Side-chain substitutions in a minibinder against YbeY

A tryptophan on one of the target's helices offered a broad aromatic surface in a site otherwise rich in acidic residues. The target was the endoribonuclease YbeY from Coriobacteriales, and the binder was a 64-residue minibinder. All structures and binding effects here were computed, and none was measured experimentally.

Target sequence: MTVSVDIFCEDGVVAPLAQDEIENLALTVLQDRQVTRDCCISLSFVSDKSIAELNERWRMISAPTDVLSFEMEHPDDPDLLDNEHCELGDIVIAPAYVQAQAQTFGTSFNDEVRLMLVHGVLHLMGYDHMEEDEAHVMQGIEDRLLQQIPTDKTLTTVVLTRHREEGMEGSTHA

Starting binder: MKEKEIIKRVKKEIRRMKRARRRAKKRGYATGYFSDGSPKEVSDPNAYAEVILFLLELFLKQYE

Here is the predicted structure of the unmutated complex.
């Protein structure tokens, strides 16, 4: 299977990771979840202002956030033809917000982006942490994937735990 | 050269908007929340397509 990640950067925003690293991260998640169908992901790096506007319009939260995910299709959807690719959906990341988080937590900016991508791809696949049982499954997958993904520092475990807890309450205002 | 790339991107995003609308109708995809965090029941199949449109408008601003 292959995965393509179509990247857009808003004017004045720089993609923090190279295209091939982003695609390798997405491929790692999808292969771990035993996906065999070719997939597409749309990834946007935007300003804090733009992600705050999305968050307000669609989640009724008047604040910026680190990542938003909008799932479209699932690899196992019965409506997909046998040789049809899966459009997983959109991931929107605010790199400036993530940079500020990394500075606050004392972690690598690039590692925070890597975590956001793994987390976002899992959400596109329909994993969620609104319920405790689902959160534990998603956390186990993320922990395994962090062992496979080259990271700058080992401190990502502390930050990942905070995102899991805040993700139950934080970026979705639930 | 840039004009052809812009047109190609716009056409791609229009196709994605139509695809998102079709999938939202089938799943009842919720793309919004009330201020208390409860999920808003989304009966509008265009909700996700409007997210794609928002992002396309950001893309097009680069050429204004």
């Amino acid at each position: 299977m292959t995965v393509s990640v179509d990247i857009f950067c808003e004017d004045g925003v720089v993609a923090p990771l190279a295209q091939d690293e982003i695609e390798n991260l997405a491929l790692t998640v999808l292969q771990d979840r035993q996906v065999t169908r070719d997939c597409c992901i749309s990834l946007s790096f935007v300003s804090d202002k733009s992600i705050a506007e999305l968050n307000e319009r669609w989640r009724m939260i008047s604040a910026p956030t680190d990542v938003l995910s909008f799932e479209m299709e699932h690899p196992d959807d019965p409506d997909l033809l046998d040789n049809e690719h899966c459009e997983l959906g959109d991931i929107v990341i605010a790199p400036a917000y993530v940079q500020a988080q990394a500075q606050t937590f004392g972690t690598s900016f690039n590692d925070e982006v890597r975590l956001m991508l793994v987390h976002g791809v899992l959400h596109l696949m329909g994993y969620d942490h609104m319920e405790e049982d689902e959160a534990h499954v998603m956390q186990g997958i993320e922990d395994r994937l962090l062992q496979q993904i080259p990271t700058d520092k080992t401190l990502t475990t502390v930050v990942l735990t905070r995102h899991r807890e805040e993700g139950m309450e934080g970026s979705t205002h639930a | 050269m840039k004009e052809k790339e812009i047109i190609k991107r716009v056409k791609k995003e229009i196709r994605r908007m139509k695809r998102a609308r079709r999938r939202a109708k089938k799943r009842g995809y919720a793309t919004g929340y009330f201020s208390d965090g409860s999920p808003k029941e989304v009966s509008d199949p265009n909700a996700y397509a409007e997210v794609i449109l928002f992002l396309l408008e950001l893309f097009l601003k680069q050429y204004e």

In the starting model, the binder's second helix laid Glu50 and Val51 against that tryptophan, Trp58, and set Tyr48 among target Phe70, Glu71, Met72 and Asp90. Its first helix presented lysines and arginines to target carboxylates, including Asp6, Glu73, Asp79 and Asp90. Each round was compared with the parent sequence, meaning the best design up to that point.

Round 1 introduced R9K and F54L, and predicted affinity was higher. On the binder's first helix, Lys9 kept the arginine's salt bridge to target Asp6. On its second, the smaller leucine still rested against target Glu53, Leu54 and Arg57 but no longer reached Ser50. The pose shifted, bringing binder Ala30 onto target Trp58 and linking binder Arg27 and Thr31 to target Glu71. Neither substitution could be credited alone, and both entered the parent sequence.

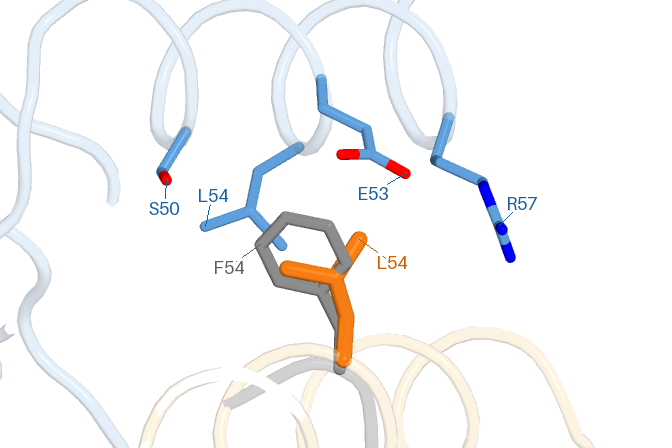
F54L beside target Ser50, Glu53, Leu54 and Arg57, with the old side chain gray, the new one orange and target residues blue. Each close-up shows one of several predicted models, with close polar atoms joined by dashes; some don't hold up in repeat predictions, and the text doesn't count them.

Round 2 combined K12E and T31F, leaving predicted affinity about the same. The charge reversal on the first helix removed a salt bridge to target Asp6. On the first strand, position 31 traded a backbone hydrogen bond with target Glu71 for packing against Trp58 and Phe70 as the binder moved. Gains and losses may have cancelled, and neither substitution was kept.

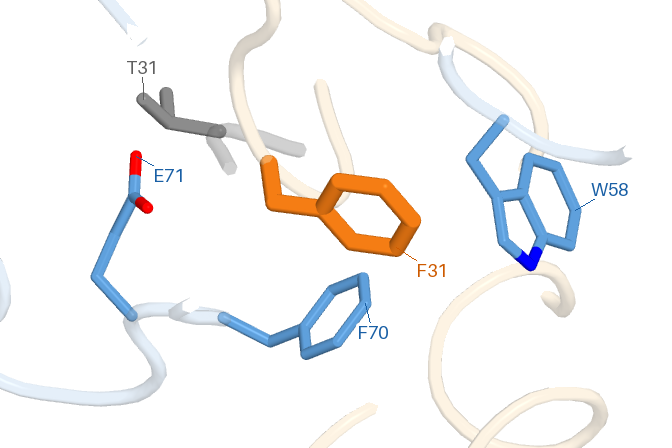
T31F with target Trp58, Phe70 and Glu71.

In round 3, V51L was expected to hurt binding. The valine on the second helix had nestled against target Leu54, Trp58 and Phe70, whereas leucine exchanged Leu54 for Asp90. The pose shifted, and binder Lys26 and Arg27 lost salt bridges to target Asp79 and Glu71. In this background, the longer side chain may have displaced the binder. Valine stayed.

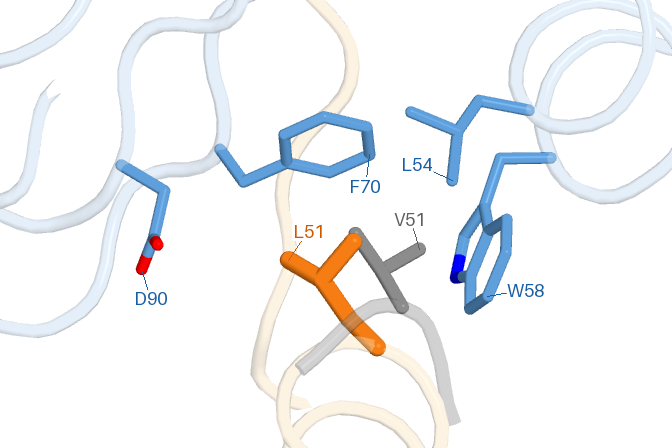
V51L among target Leu54, Trp58, Phe70 and Asp90.

Round 4 placed Y48W and L58D on the second helix, and predicted affinity was far lower. Binder Tyr48 had combined extensive packing with hydrogen bonds to target Asp90 and the Phe70 backbone, while binder Leu58 had covered target Phe8, Glu10 and Ser50. The variant could not be placed reliably and was dropped. Losing the tyrosine hydroxyl and putting a carboxylate near target Glu10 were both plausible causes.

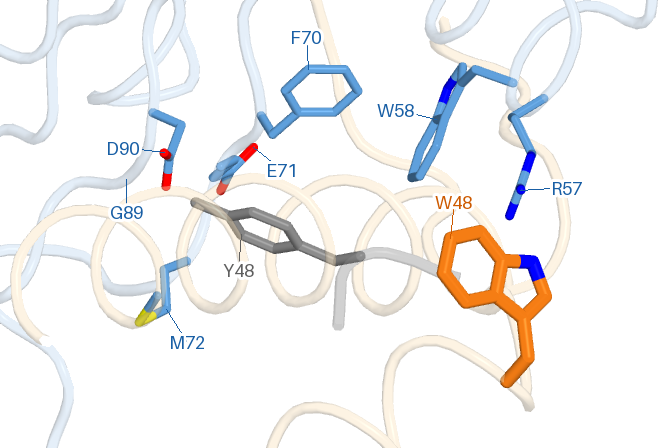
Y48W laid onto the earlier design's pose, near target Trp58, Phe70, Glu71, Met72 and Asp90.

Round 5 tested I52A and L54Y, also on the second helix, and the pair was expected to hurt greatly. Alanine lost the isoleucine's faint contact with target Met72 and Asp90. Tyrosine formed hydrogen bonds to target Glu53 and the Ser50 backbone but left Arg57, and the shifted binder lifted its Ala30 off target Trp58. The new polar bonds apparently could not offset the altered packing, and the parent sequence stood.

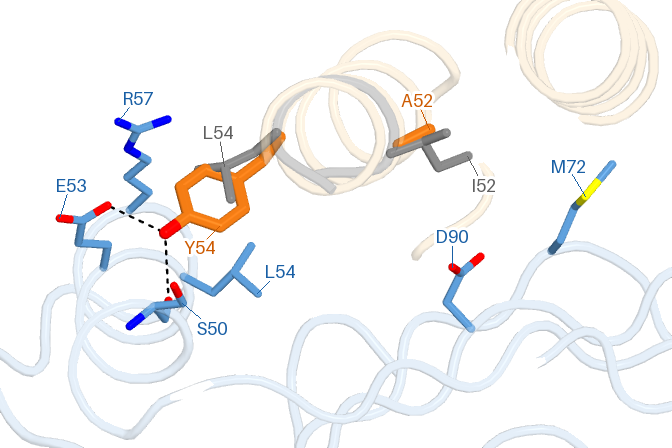
L54Y and I52A with target Ser50, Glu53, Leu54, Arg57, Met72 and Asp90.

With K12V and R27K in round 6, predicted affinity was much lower. On the first helix, Val12 touched target Asp6 but could not pair with its charge. Binder Lys27 kept neither the arginine's salt bridge to target Glu71 nor its hydrogen bond to that residue's backbone. The pose moved, and binder Arg23 changed acidic partners. The cost could not be assigned to either substitution, and both were discarded.

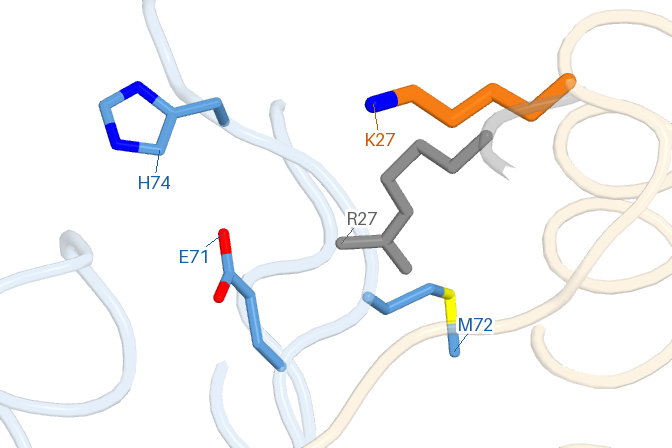
R27K near target Glu71, Met72 and His74.

Round 7 put A30Q on the first strand and V42M on the second, and predicted affinity was lower. Methionine preserved the valine's contact with target Trp58, but glutamine gave up the alanine's and only grazed target Glu71 and Met72. A small side chain at position 30 may fit better against the indole ring, although the pairing left this unproven. Neither was retained.

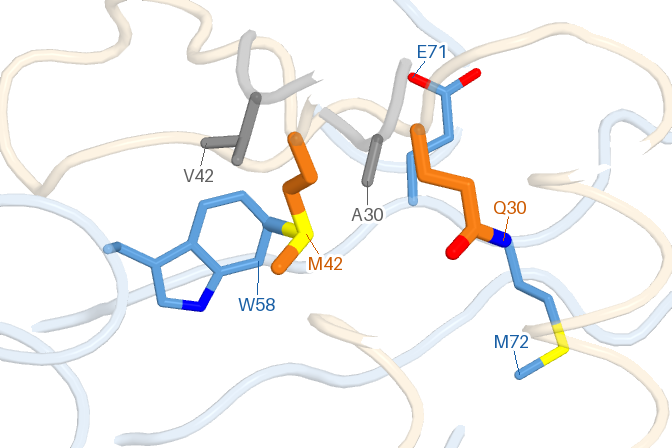
V42M and A30Q with target Trp58, Glu71 and Met72.

In round 8, L55N alone was expected to hurt severely. This second-helix leucine had sat loosely by a largely nonpolar target patch that included Phe8, Val46, Leu54 and Val92. Asparagine made hydrogen bonds to target Ser44 and Asp90, while binder Arg23 and Arg27 lost salt bridges farther away. Those hydrogen bonds probably did not repay the cost of taking an amide out of water. Leucine was kept.

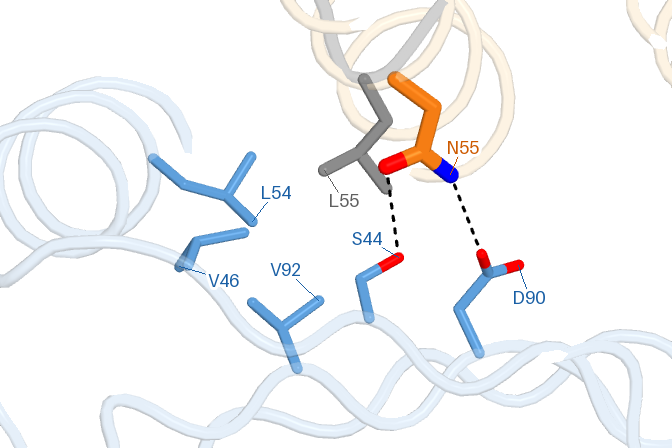
L55N among target Ser44, Val46, Leu54, Asp90 and Val92.

Round 9 paired S35H with I52T, and predicted affinity was far lower. In the binder's loop, Ser35 had hydrogen-bonded to target Asp66, whereas histidine found no lasting partner. Threonine lost the isoleucine's marginal contact with target Met72 and Asp90. Together with round 5, this suggested that a large nonpolar residue at position 52 might support the binder's own fold, though neither round isolated it. The pair was set aside.

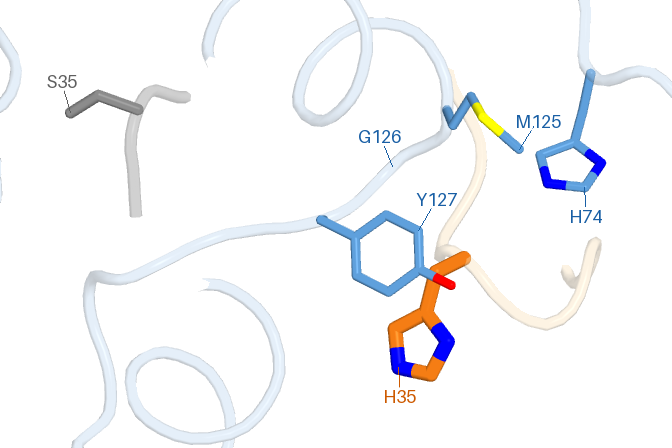
S35H, with the old binder laid onto the new pose, near target His74, Met125, Gly126 and Tyr127.

The substitutions of round 10, R16F and L54A, were expected to hurt substantially. On the first helix, Arg16 had formed a hydrogen bond with target Ser42 and a salt bridge with Asp90, neither of which a phenyl ring can supply. Alanine offered less surface than leucine to target Glu53, Leu54 and Arg57. Either loss could have mattered, but the model gave no trustworthy arrangement for the variant, which was not carried forward.

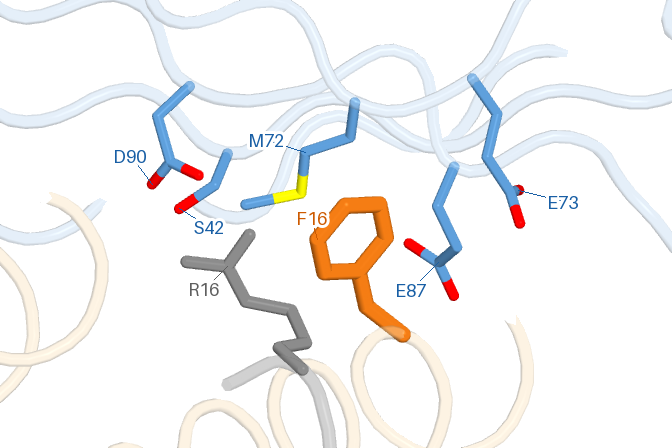
R16F with target Ser42, Met72, Glu73, Glu87 and Asp90.

Round 11 brought R23F and A30G, giving much lower predicted affinity. On the first helix, phenylalanine lay against target Met72, Glu73 and Asp77 without the arginine's salt bridges to Glu73 and Asp79. Glycine lost contact with target Trp58, and neighbouring binder Thr31 lost its backbone bond to target Glu71. A more flexible strand, an aromatic ring among acids, or both might have been responsible. The parent sequence was unchanged.

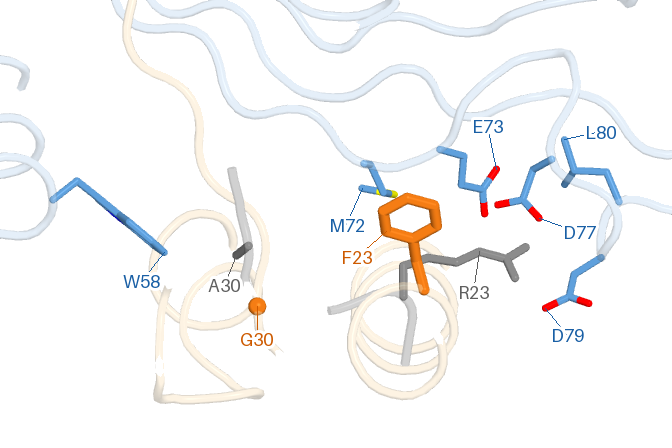
R23F and A30G with target Trp58, Met72, Glu73, Asp77 and Asp79.

In round 12, K40V was expected to help. The lysine on the second strand had leaned on target Trp58 and bonded to it through the backbone, while valine only brushed Trp58 and Arg59. The contacts did not explain the gain. Valine's preference for strands, or removal of a positive charge near target Arg59, may have contributed. K40V joined the parent sequence.

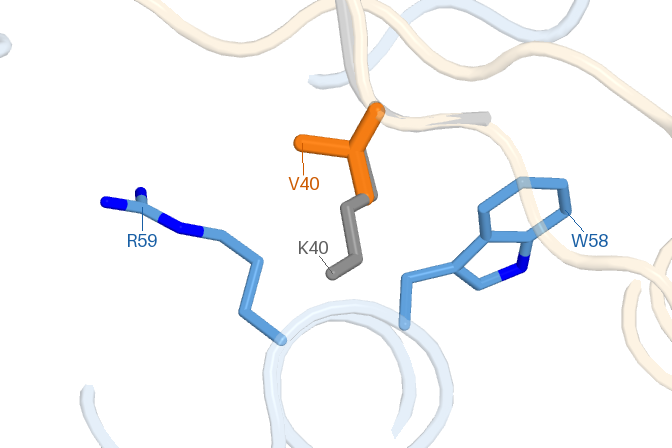
K40V beside target Trp58 and Arg59.

Round 13 tried I52L, and predicted affinity was essentially unchanged. Like isoleucine, leucine sat at the edge of contact with target Met72 and Asp90. This tolerance fitted the idea that nonpolar bulk mattered more here than the exact branching of the side chain. Isoleucine remained.

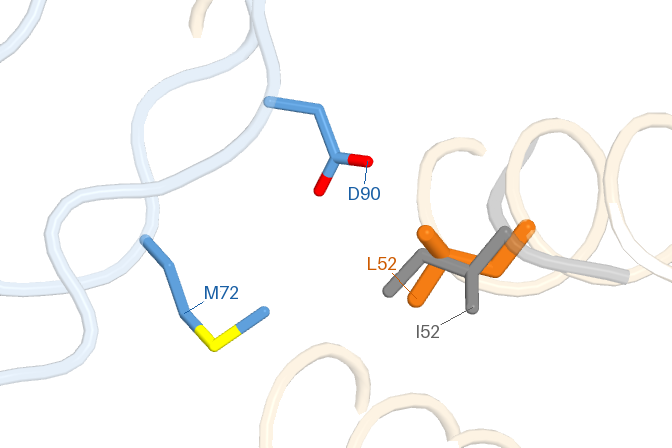
I52L near target Met72 and Asp90.

R27M, in round 14, was expected neither to help nor to hurt. In the current parent sequence, the arginine hydrogen-bonded to the backbone of target Met72, and methionine made no persistent contact. Binder Arg23 took over that bond while losing salt bridges, and binder Arg22 paired with target Glu73. Neighbouring arginines thus seemed able to compensate. The substitution was not adopted.

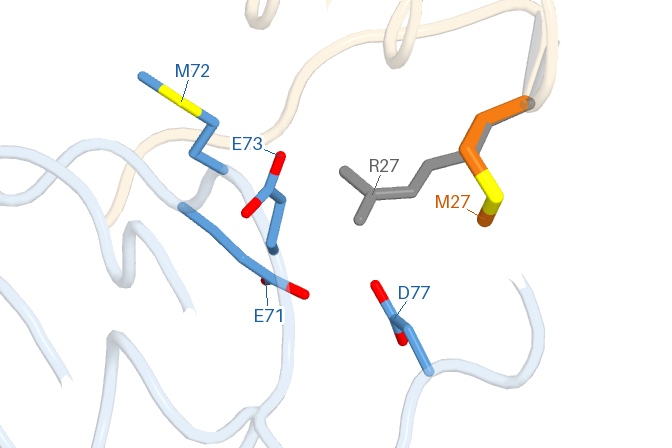
R27M with target Glu71, Met72, Glu73 and Asp77.

Round 15 repeated V51L, now alongside binder Val40, and predicted affinity held about level. This time leucine kept the valine's packing against target Leu54, Trp58 and Phe70, and the pose did not shift. The penalty in round 3 therefore appeared to depend on the surrounding sequence or pose. The extra bulk brought no benefit in either setting, and valine stayed.

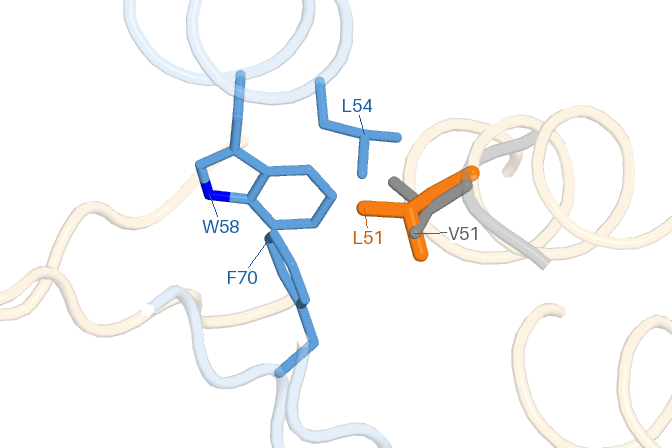
V51L against target Leu54, Trp58 and Phe70.

Round 16 combined R23A with the reversion V40K, with no appreciable change in predicted affinity. Alanine still touched target Met72 but lost the salt bridges to Glu73, Asp77 and Asp79, while binder Lys40 recovered its contacts with target Trp58. Binder Arg22 and Lys26 picked up target Glu73 and Asp77, perhaps cushioning the loss. Why undoing K40V carried no net cost here was unclear. Neither substitution was kept.

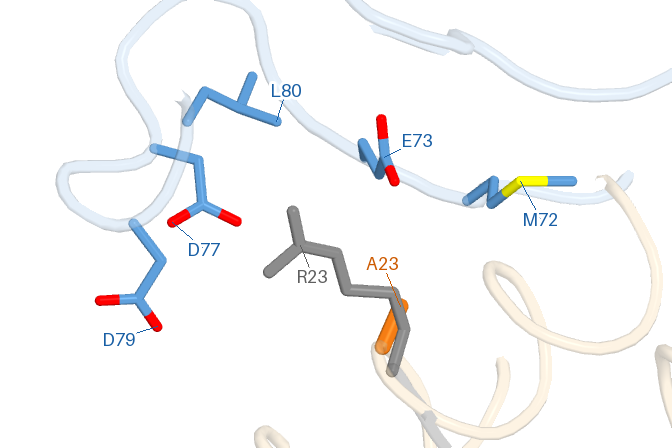
R23A with target Met72, Glu73, Asp77, Asp79 and Leu80.

In round 17, T31I and G37A gave higher predicted affinity. Isoleucine, branched like threonine and well suited to a strand, kept the backbone hydrogen bond and packing with target Glu71. In the loop, glycine had skimmed target His119, His123, Asp128 and His129, whereas alanine lay lightly by Arg59 and Met130. Target Arg59 also gained a salt bridge from binder Asp36 and packing from binder Val40. A better-seated strand and loop may explain the result, and both substitutions entered the parent sequence.

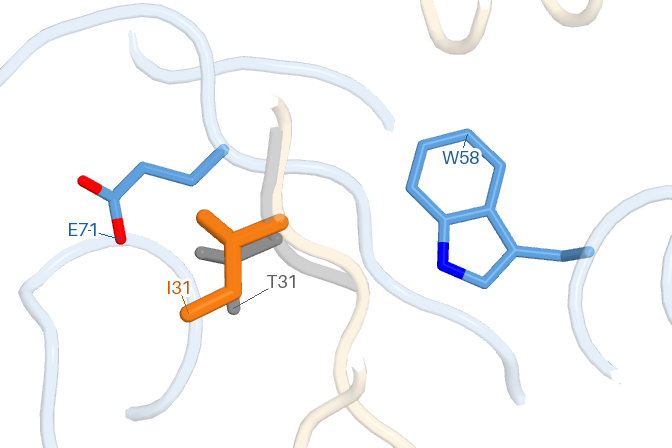
T31I with target Trp58 and Glu71.

Round 18 tested A37S and Q62K, and predicted affinity was comparable to that of the parent sequence. Serine added a hydrogen bond to target Arg59. Near the end of the second helix, lysine turned the glutamine's glancing contacts into packing against target Phe8 and Asp11 and a hydrogen bond to the Cys9 backbone. Competition from water may have limited the value of these bonds. The pair was not retained.

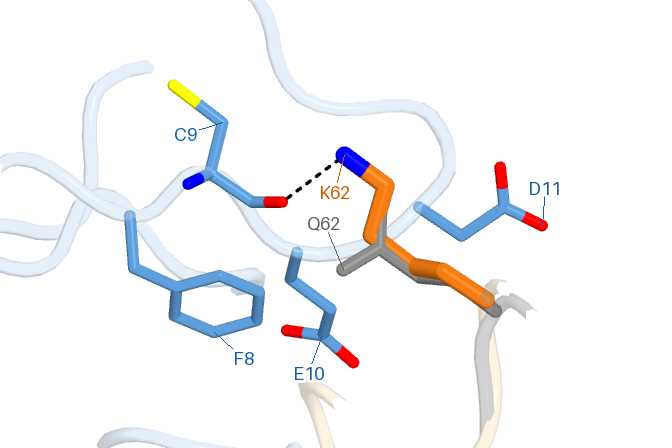
Q62K beside target Phe8, Cys9, Glu10 and Asp11.

In round 19, L55I was expected to make little difference. Isoleucine kept the leucine's contact with target Ser44 and added Phe8, but binder Leu58 lost its own contact with that ring, and binder Arg16 lost its bond to target Ser42. Set against L55N, this suggested that nonpolar character mattered more than precise shape. Leucine remained.

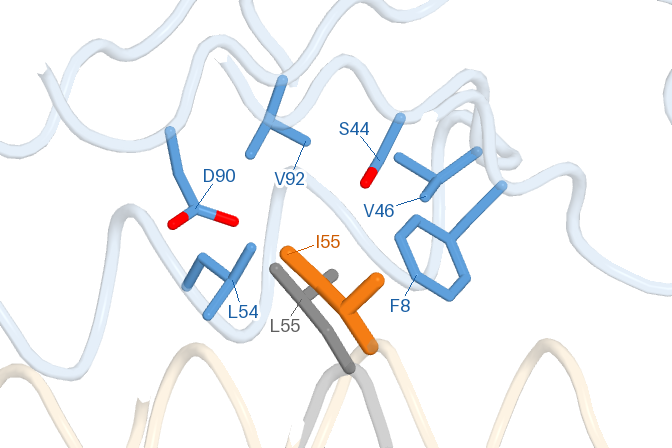
L55I among target Phe8, Ser44, Val46, Leu54, Asp90 and Val92.

The best design was the one from round 17, carrying R9K, T31I, G37A, K40V and F54L. Its predicted affinity was far higher than that of the starting binder, and its interface was modelled with confidence.

Final binder: MKEKEIIKKVKKEIRRMKRARRRAKKRGYAIGYFSDASPVEVSDPNAYAEVILLLLELFLKQYE

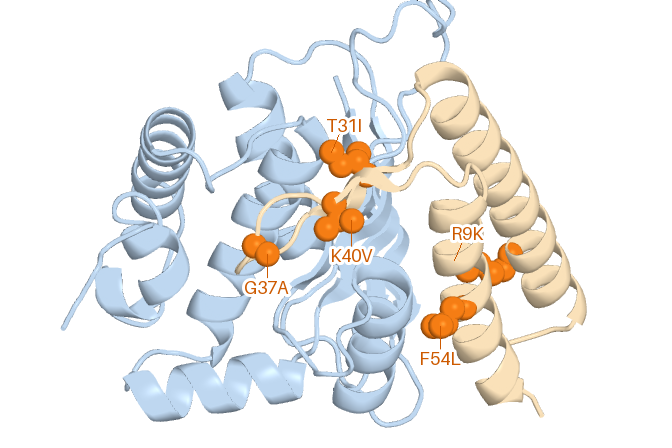
The whole final complex, with the target pale blue, the binder pale orange and side chains that differ from the start as orange spheres.

The predictions favored a binder that surrounded target Trp58 with compact nonpolar residues, here Ala30, Val40, Val42, Ala47 and Val51, together with the aromatic Phe34 and Tyr48. That tyrosine also hydrogen-bonded to target Asp90 and the Phe70 backbone. Along the binder's second helix, they favored leucine at 54 and 58 and either leucine or isoleucine at 52 and 55. Binder Ile31 and Tyr33 paired backbone to backbone with target Glu71 and Ser69, while the small polar loop residues Ser35 and Asp36 met target Asp66 and Arg59.

On the first helix, the predictions favored positive charge facing the target's acids: Lys9 and Lys12 at target Asp6, Arg16 at target Asp90, and a basic cluster around target Glu73 and Asp79, within which binder positions 23 and 27 could sometimes be replaced. The clearest thing to avoid was a polar side chain such as asparagine at binder position 55, even though it added hydrogen bonds. With less certainty, because the substitutions came in pairs, the predictions also argued against replacing binder Arg16, Ala30, Ser35 or Tyr48, shrinking position 52, putting alanine or tyrosine at 54, or placing an acid at 58.